# A minibinder against a Chloroflexota heavy metal transporter

The starting design is a 93-residue minibinder that rests its first and third helices against a heavy metal transporter from a Chloroflexota bacterium. The target sequence may represent just one domain of that protein.

Target sequence: MASKTLKVPNISCEHCITTIKREVRALPGVSGVEGVVDSQEVTVVNDGEKTLEKAIETLKEIGYPPAE

Starting binder: GPGFYIELNGQVFSEEELYENAADIAVKLNLAFKRAKEAGYISDELVRQIKNGIKAFERAIKLTRSPEMRKQFTMIRNMLKNLLERVERARRQ

A model of the two together, with the target as the first chain:
């Protein structure tokens, strides 16, 4: 299991976090998703780089592209 | 005290309901665009729904007395404006 913290500048309140958690937790190989509003960060617990890449793609598709 | 009500794409939202659902509304429209691109056809209805969302959030920004809600409505309005630009670009191709 790996963990990655991503900066997500479109996060503006807890409801953004709730929506992100729902969409990213649905992906195979994701075992945890947490977010922090004030720092605009999302942490994805995942089973490998292919899963992390899909999580990042999902974030982009739903309008929450990670920074970088 | 009573806030305001906004109609968006056939549903009426109170100020608080709009705040609670704003991120979901934006996600649903982003996913609708993704599916339209996969299907090879981007409908006038999708464009209209995005434009209606932008107008609804612009009105909510003007009406709200909550700085927290204004910040959220503004972020979502900006997300939908960026989505509209991407949708319109995709339709020109």
């Amino acid at each position: 299991m790996a963990s990655k913290t991503l900066k997500v500048p479109n996060i503006s309140c807890e409801h953004c976090i709730t929506t992100i958690k729902r969409e990213v937790r649905a992906l195979p190989g994701v075992s945890g998703v947490e977010g922090v509003v004030d720092s605009q960060e999302v942490t994805v617990v995942n089973d490998g780089e292919k899963t992390l890449e899909k999580a990042i793609e999902t974030l982009k598709e739903i309008g929450y592209p990670p920074a970088e | 005290g009573p806030g305001f009500y906004i109609e968006l794409n056939g549903q009426v939202f109170s100020e608080e309901e709009l705040y609670e659902n704003a991120a979901d509304i934006a996600v649903k429209l982003n996913l609708a665009f993704k599916r339209a691109k996969e299907a090879g056809y981007i409908s006038d209805e999708l464009v209209r729904q995005i434009k209606n969302g932008i107008k609804a959030f612009e009105r909510a920004i003007k009406l709200t007395r909550s700085p927290e809600m204004r910040k959220q409505f503004t972020m979502i309005r900006n997300m939908l404006k960026n989505l509209l630009e991407r949708v319109e670009r995709a339709r020109r191709q």

All structures and outcomes described here are computed predictions, and none has been tested experimentally.

Binder helix 1 supplies most of the interface. At one end, its Tyr19, Glu20 and Ala23 cover the target's Cys13, His15 and Cys16. In the middle, binder Asp24 and Val27 meet the surface around target Thr19, and farther along, binder Asn30, Leu31 and Lys34 reach target Glu61 and Ile62. Binder helix 3 sets Gln72, Met75 and Met79 against the target's loops, around Asn10, Ser12 and Tyr64.

Each variant is made from, and compared with, the best design so far, called the current lead. Mutations always refer to the binder.

## Along helix 1 and across to the target's loops

The first variant is Asp24Glu/Met79Asp. Binder Asp24 has a hydrogen bond to target Thr19 and a salt bridge to target Arg22, while Met79 lies against the target's Asn10, Gly63 and Tyr64. Predicted binding is far weaker, and the binder can no longer be placed reliably. The longer glutamate may misalign the polar contacts, or aspartate may bury a charge where methionine provided nonpolar packing. The two effects cannot be separated.

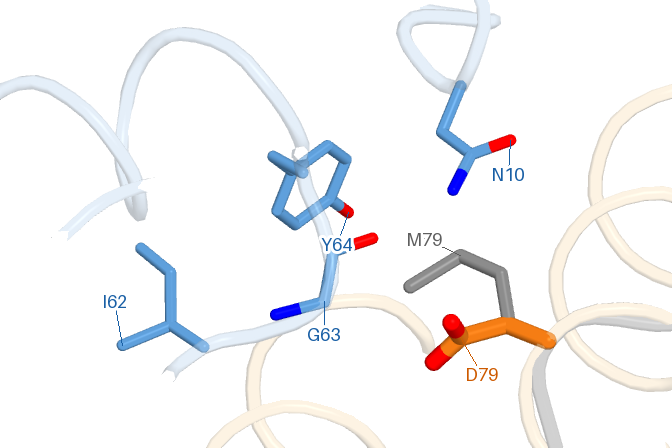
Met79Asp is overlaid on the earlier design's pose near target Asn10, Ile62, Gly63 and Tyr64, with the old side chain gray, the new one orange and target residues blue. Only one of the repeated predictions is pictured each time, with dashes for its possible hydrogen bonds; the description keeps to bonds found in a majority of the models.

Asn30Thr/Lys34Tyr replaces the binder residues touching target Ile62 and Glu61, respectively. The pair greatly weakens predicted binding and leaves no dependable model of the complex. Threonine branches close to the backbone, which tends to suit helices poorly, and tyrosine removes a positive charge beside a glutamate. Either could contribute.

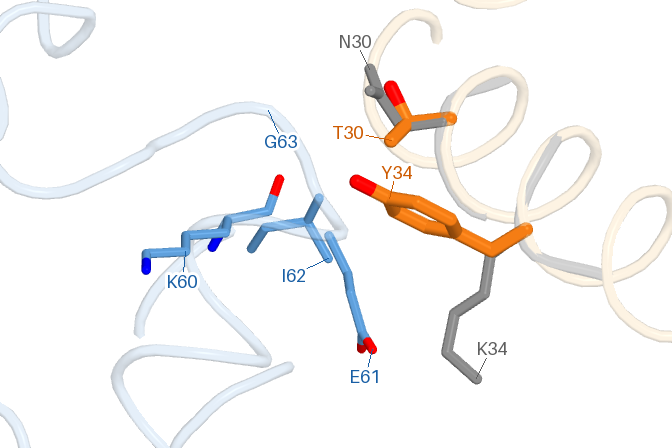
Asn30Thr/Lys34Tyr is superimposed on the earlier design's pose beside target Lys60, Glu61, Ile62 and Gly63.

Tyr19His changes the ring that rests on target Cys13 and His15. Predicted binding becomes much weaker, with the binder's position uncertain. Histidine is smaller and more polar, so this patch probably benefits from the broader aromatic surface of tyrosine.

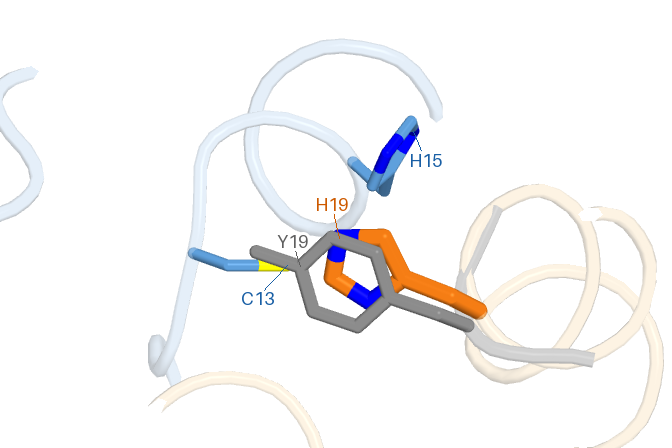
Tyr19His is shown with target Cys13 and His15.

In Leu31Phe, a leucine touching target Ile62 becomes aromatic. The result is far weaker predicted binding, and no clear docking arrangement emerges. Both side chains are hydrophobic, which points to shape: a rigid ring may not fit where leucine does.

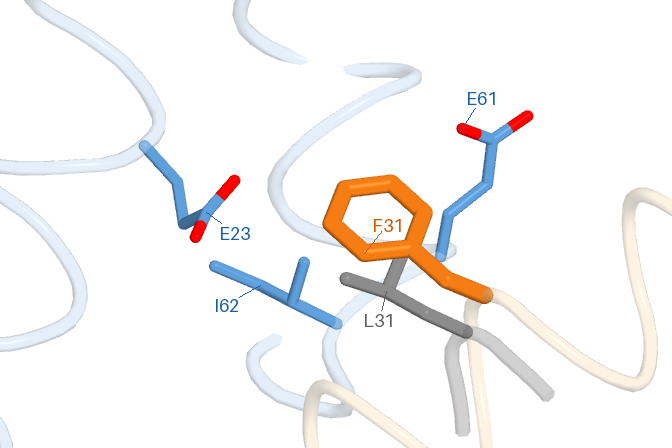
Leu31Phe appears beside target Glu23, Glu61 and Ile62.

Val27Ala shortens a side chain that sits among target Thr19, Glu23 and Ile62. Here predicted binding is much weaker, and the complex is poorly defined. Losing valine's methyl groups plausibly leaves a gap in the middle of the interface.

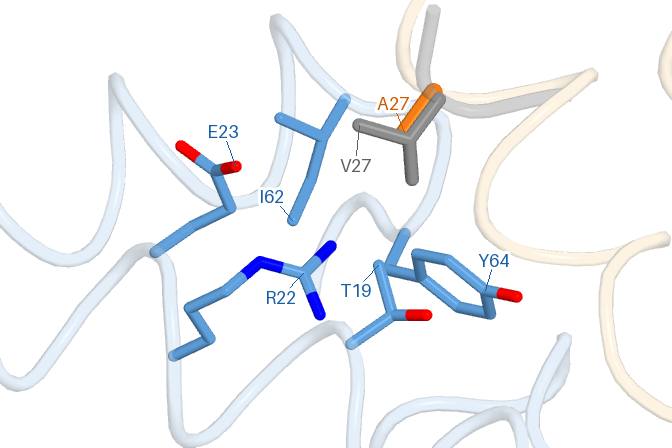
Val27Ala is drawn among target Thr19, Arg22, Glu23, Ile62 and Tyr64.

Glu20His/Lys34Gln alters both ends of the helix 1 contact surface, where Glu20 meets target His15 and Lys34 meets target Glu61. This variant is predicted to bind far more weakly and has no trustworthy placement. Each mutation removes a charge, but the pair does not reveal which matters more.

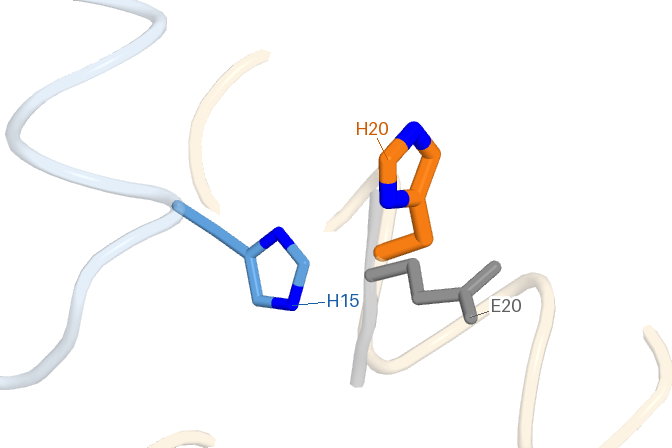
Glu20His is shown next to target His15.

Lys34Asn changes only the lysine lying against target Glu61. Predicted binding is again much weaker, with no reliable structure to inspect. A short, neutral amide probably lacks the reach and favorable charge that lysine offers this acidic neighbor. The starting design remains the current lead.

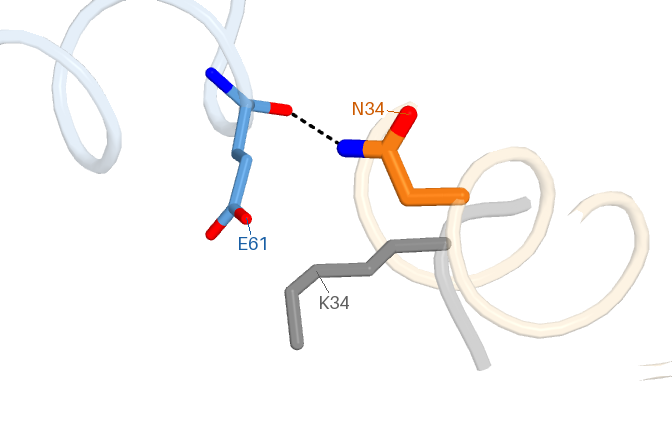
Lys34Asn is shown with target Glu61.

## Around target His15 and Thr19

Ala23Pro puts a ring in place of the methyl group that touches target Cys16. Predicted binding is stronger, and this variant becomes the current lead. Binder Pro23 keeps the contact with target Cys16 and also reaches target His15 and Thr19. Proline often disrupts helices because it lacks a backbone amide hydrogen. Here it seems to be accommodated, and its compact ring probably fills space that alanine leaves open.

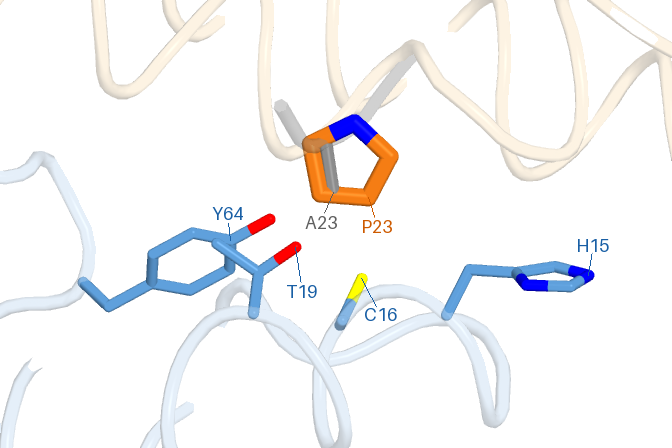
Ala23Pro is drawn with target His15, Cys16, Thr19 and Tyr64.

With Pro23 in place, Glu20His alone replaces the glutamate resting on target His15. The mutation weakens predicted binding. The new histidine still touches target His15 and even forms a hydrogen bond to it, so the contacts do not explain the loss. An added hydrogen bond need not improve a design.

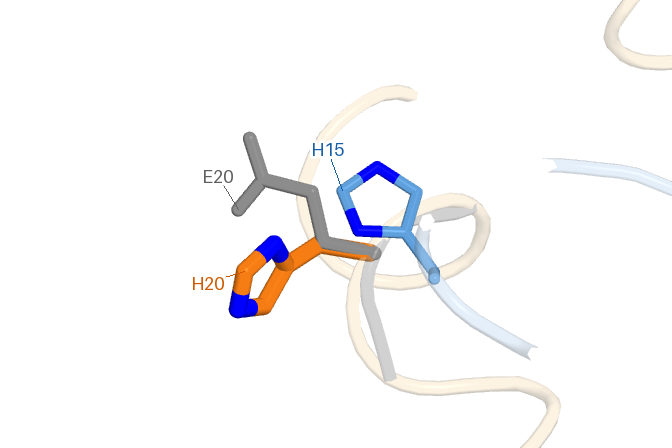
Glu20His appears alongside target His15.

Asp24Glu/Asn30Ser lengthens the acid that engages target Thr19 and Arg22 and shortens the residue against target Ile62. Far weaker predicted binding follows, and the binder's orientation is unresolved. Both variants containing Glu24 have fared badly, suggesting that aspartate's length matters, although each carries a second mutation that could be responsible.

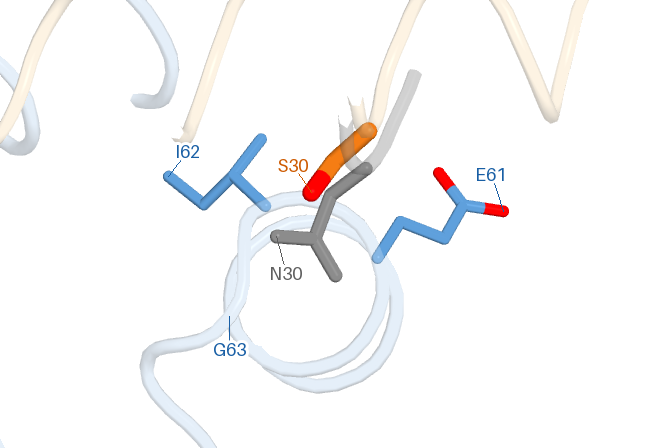
Asn30Ser is shown near target Glu61, Ile62 and Gly63.

## Helix 3 and the loop around target Ser12

Met75Val exchanges the long, flexible side chain against target Asn10 and Ser12 for a short, branched one. Predicted binding strengthens, so Val75 joins Pro23 in the current lead. Valine touches the same target residues, leaving no obvious explanation in the contacts. One possibility is that it covers the loop while giving up less freedom of motion than methionine.

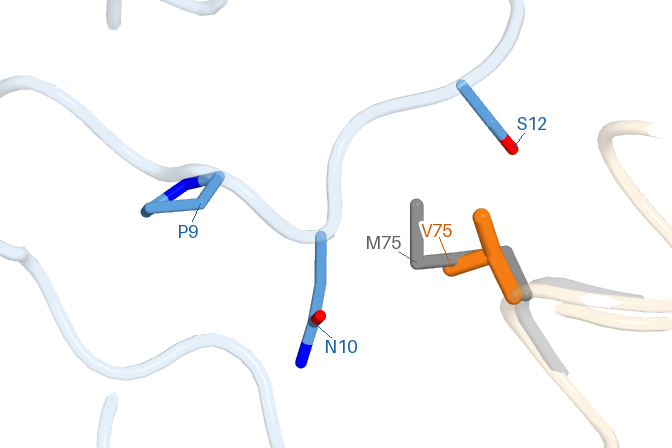
Met75Val is drawn beside target Pro9, Asn10 and Ser12.

Glu20Lys/Gln72His reverses the charge next to target His15 and replaces a glutamine that, in the current lead, rests on target Ser12 and Cys13. Together they give stronger predicted binding, and both are carried forward. Binder Lys20 stays against target His15. Binder His72 touches target Cys13 and hydrogen-bonds to target Ser12, as glutamine does in the starting design. The stiffer ring may hold that bond more steadily, but the gain could come from either mutation or both.

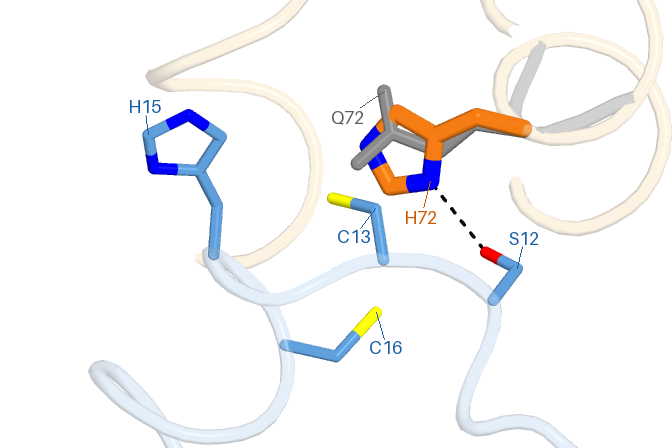
Gln72His is shown with target Ser12, Cys13, His15 and Cys16.

## The center of the interface and its flanks

Val27Arg/Ile76Trp enlarges two binder residues. Val27 now contacts target Tyr64 as well as Thr19, Glu23 and Ile62, whereas Ile76 only grazes that tyrosine. Predicted binding is much weaker, and no convincing complex forms in the model. Crowding by either large side chain is a reasonable guess, even though arginine could in principle pair with target Glu23.

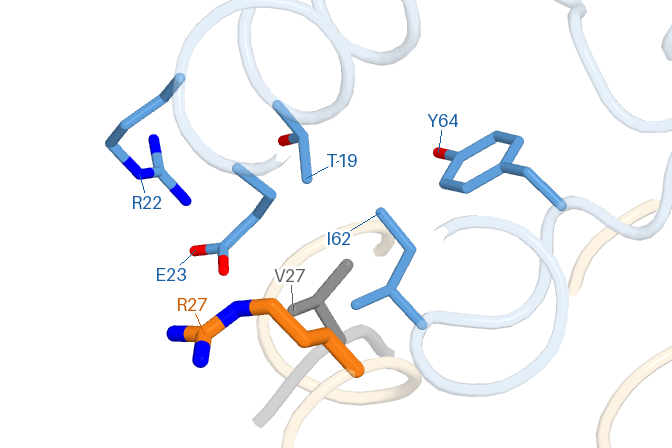
Val27Arg appears among target Thr19, Arg22, Glu23, Ile62 and Tyr64.

Pro23Tyr/Asp24His replaces the proline against target His15, Cys16 and Thr19, along with the aspartate bonded to target Thr19 and Arg22. The combination makes predicted binding far weaker and the binding geometry uncertain. Tyrosine may be too bulky for a site that accepts alanine and proline, and histidine cannot reproduce the salt bridge to arginine. Neither effect is isolated.

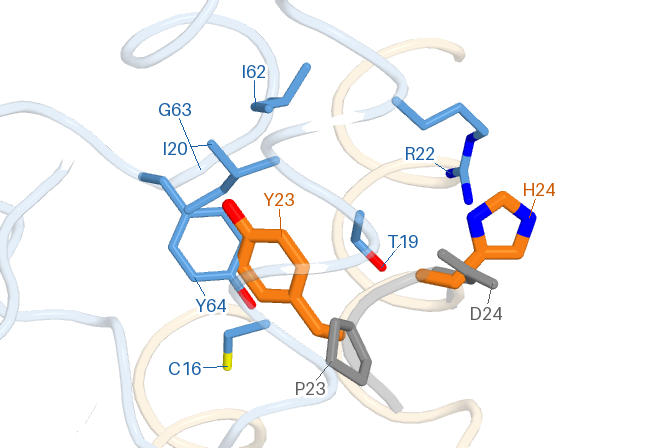
Pro23Tyr/Asp24His is overlaid on the earlier design's pose, with target residues including Cys16, Thr19, Arg22 and Tyr64.

Asn30Leu swaps the amide beside target Ile62 for a hydrophobic group of similar size. Binding is predicted to be weaker. Leucine touches target Gly63 as well as Ile62, but binder Val27 loses its contact with target Tyr64. The local gain may come with a shift that loosens packing at the center.

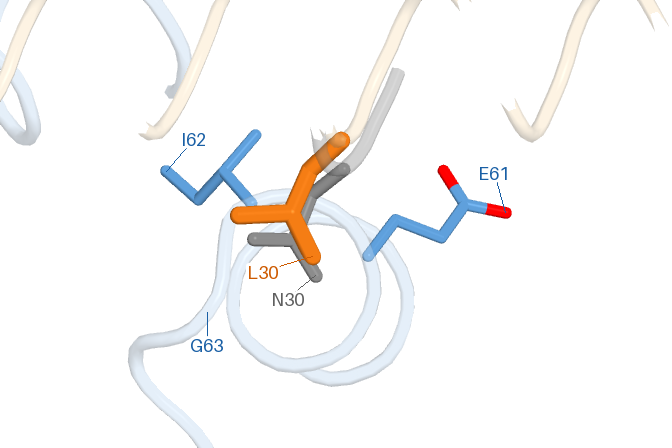
Asn30Leu is drawn with target Glu61, Ile62 and Gly63.

Val27Asp introduces an acid where valine meets target Thr19, Glu23, Ile62 and Tyr64. Predicted binding weakens sharply, and the binder has no well-supported position. A carboxylate here would probably be partly shielded from water and repelled by target Glu23.

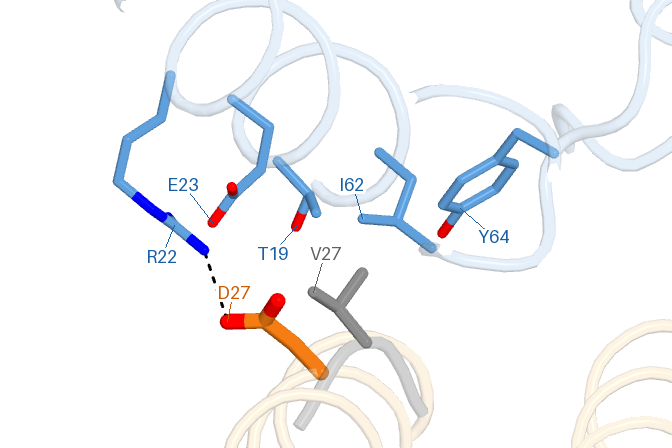
Val27Asp is shown amid target Thr19, Arg22, Glu23, Ile62 and Tyr64.

Val27Ile adds one carbon to the valine in that same site. This gives weaker predicted binding, although isoleucine keeps all of valine's target partners. The contacts alone do not account for the difference. Taken with the alanine, aspartate and arginine variants, it suggests a snug site suited to a nonpolar group of valine's size.

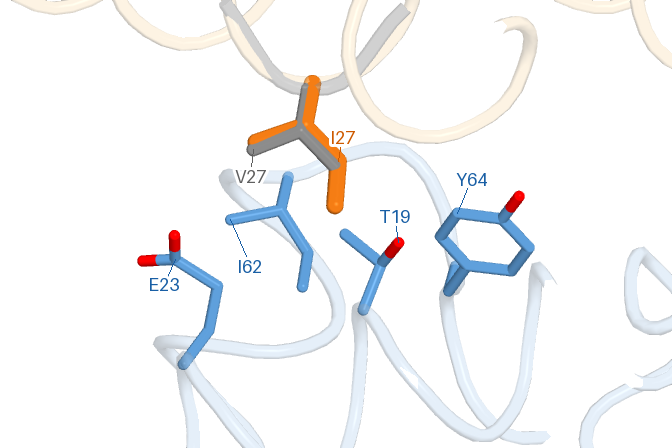
Val27Ile appears with target Thr19, Glu23, Ile62 and Tyr64.

Lys20Leu/Lys34Arg changes the lysines that touch target His15 and Glu61, respectively. Predicted binding is weaker than for the current lead. Both contacts persist, and binder Arg34 adds a salt bridge to target Glu61, so the contacts offer no clear cause. The loss cannot be assigned to either mutation alone.

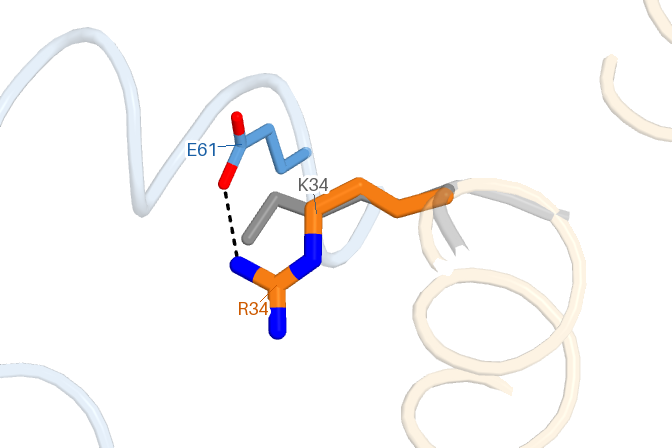
Lys34Arg is shown beside target Glu61.

## The interface as a whole

The best design carries Glu20Lys/Ala23Pro/Gln72His/Met75Val. Its predicted binding is far stronger than that of the starting design, and its interface is modelled with confidence.

Final binder: GPGFYIELNGQVFSEEELYKNAPDIAVKLNLAFKRAKEAGYISDELVRQIKNGIKAFERAIKLTRSPEMRKHFTVIRNMLKNLLERVERARRQ

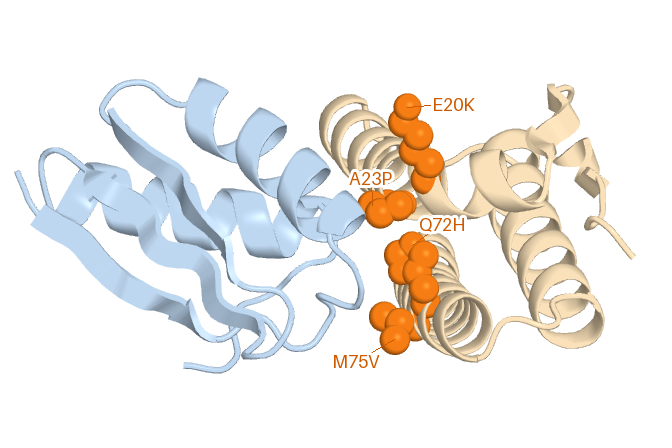
The final complex has the target in pale blue and the binder in pale orange, with side chains that differ from the starting design as orange spheres.

The predictions favor a closely fitted helix 1. Binder position 19 suits a broad aromatic ring over target Cys13 and His15, and position 23 a compact proline against target His15, Cys16 and Thr19. Valine is preferred at binder position 27, leucine at 31 against target Ile62, and a long, positive lysine at 34 beside target Glu61. Binder Asn30 fares better than leucine. Binder Asp24 appears worth keeping for its bonds to target Thr19 and Arg22, though it is never changed alone.

Against the target's loops, the predictions favor a small, branched valine at binder position 75. Binder His72, hydrogen-bonded to target Ser12, is supported in combination with Lys20, while the case for keeping the nonpolar Met79 rests on its contacts and one double mutation.

The changes to avoid, on these predictions, are shrinking, enlarging or charging binder Val27, putting phenylalanine at 31, and trading Tyr19 or Lys34 for a smaller polar residue. An extra hydrogen bond, salt bridge or hydrophobic contact is no guarantee of stronger predicted binding, and side chains that match the available space appear to serve this target best.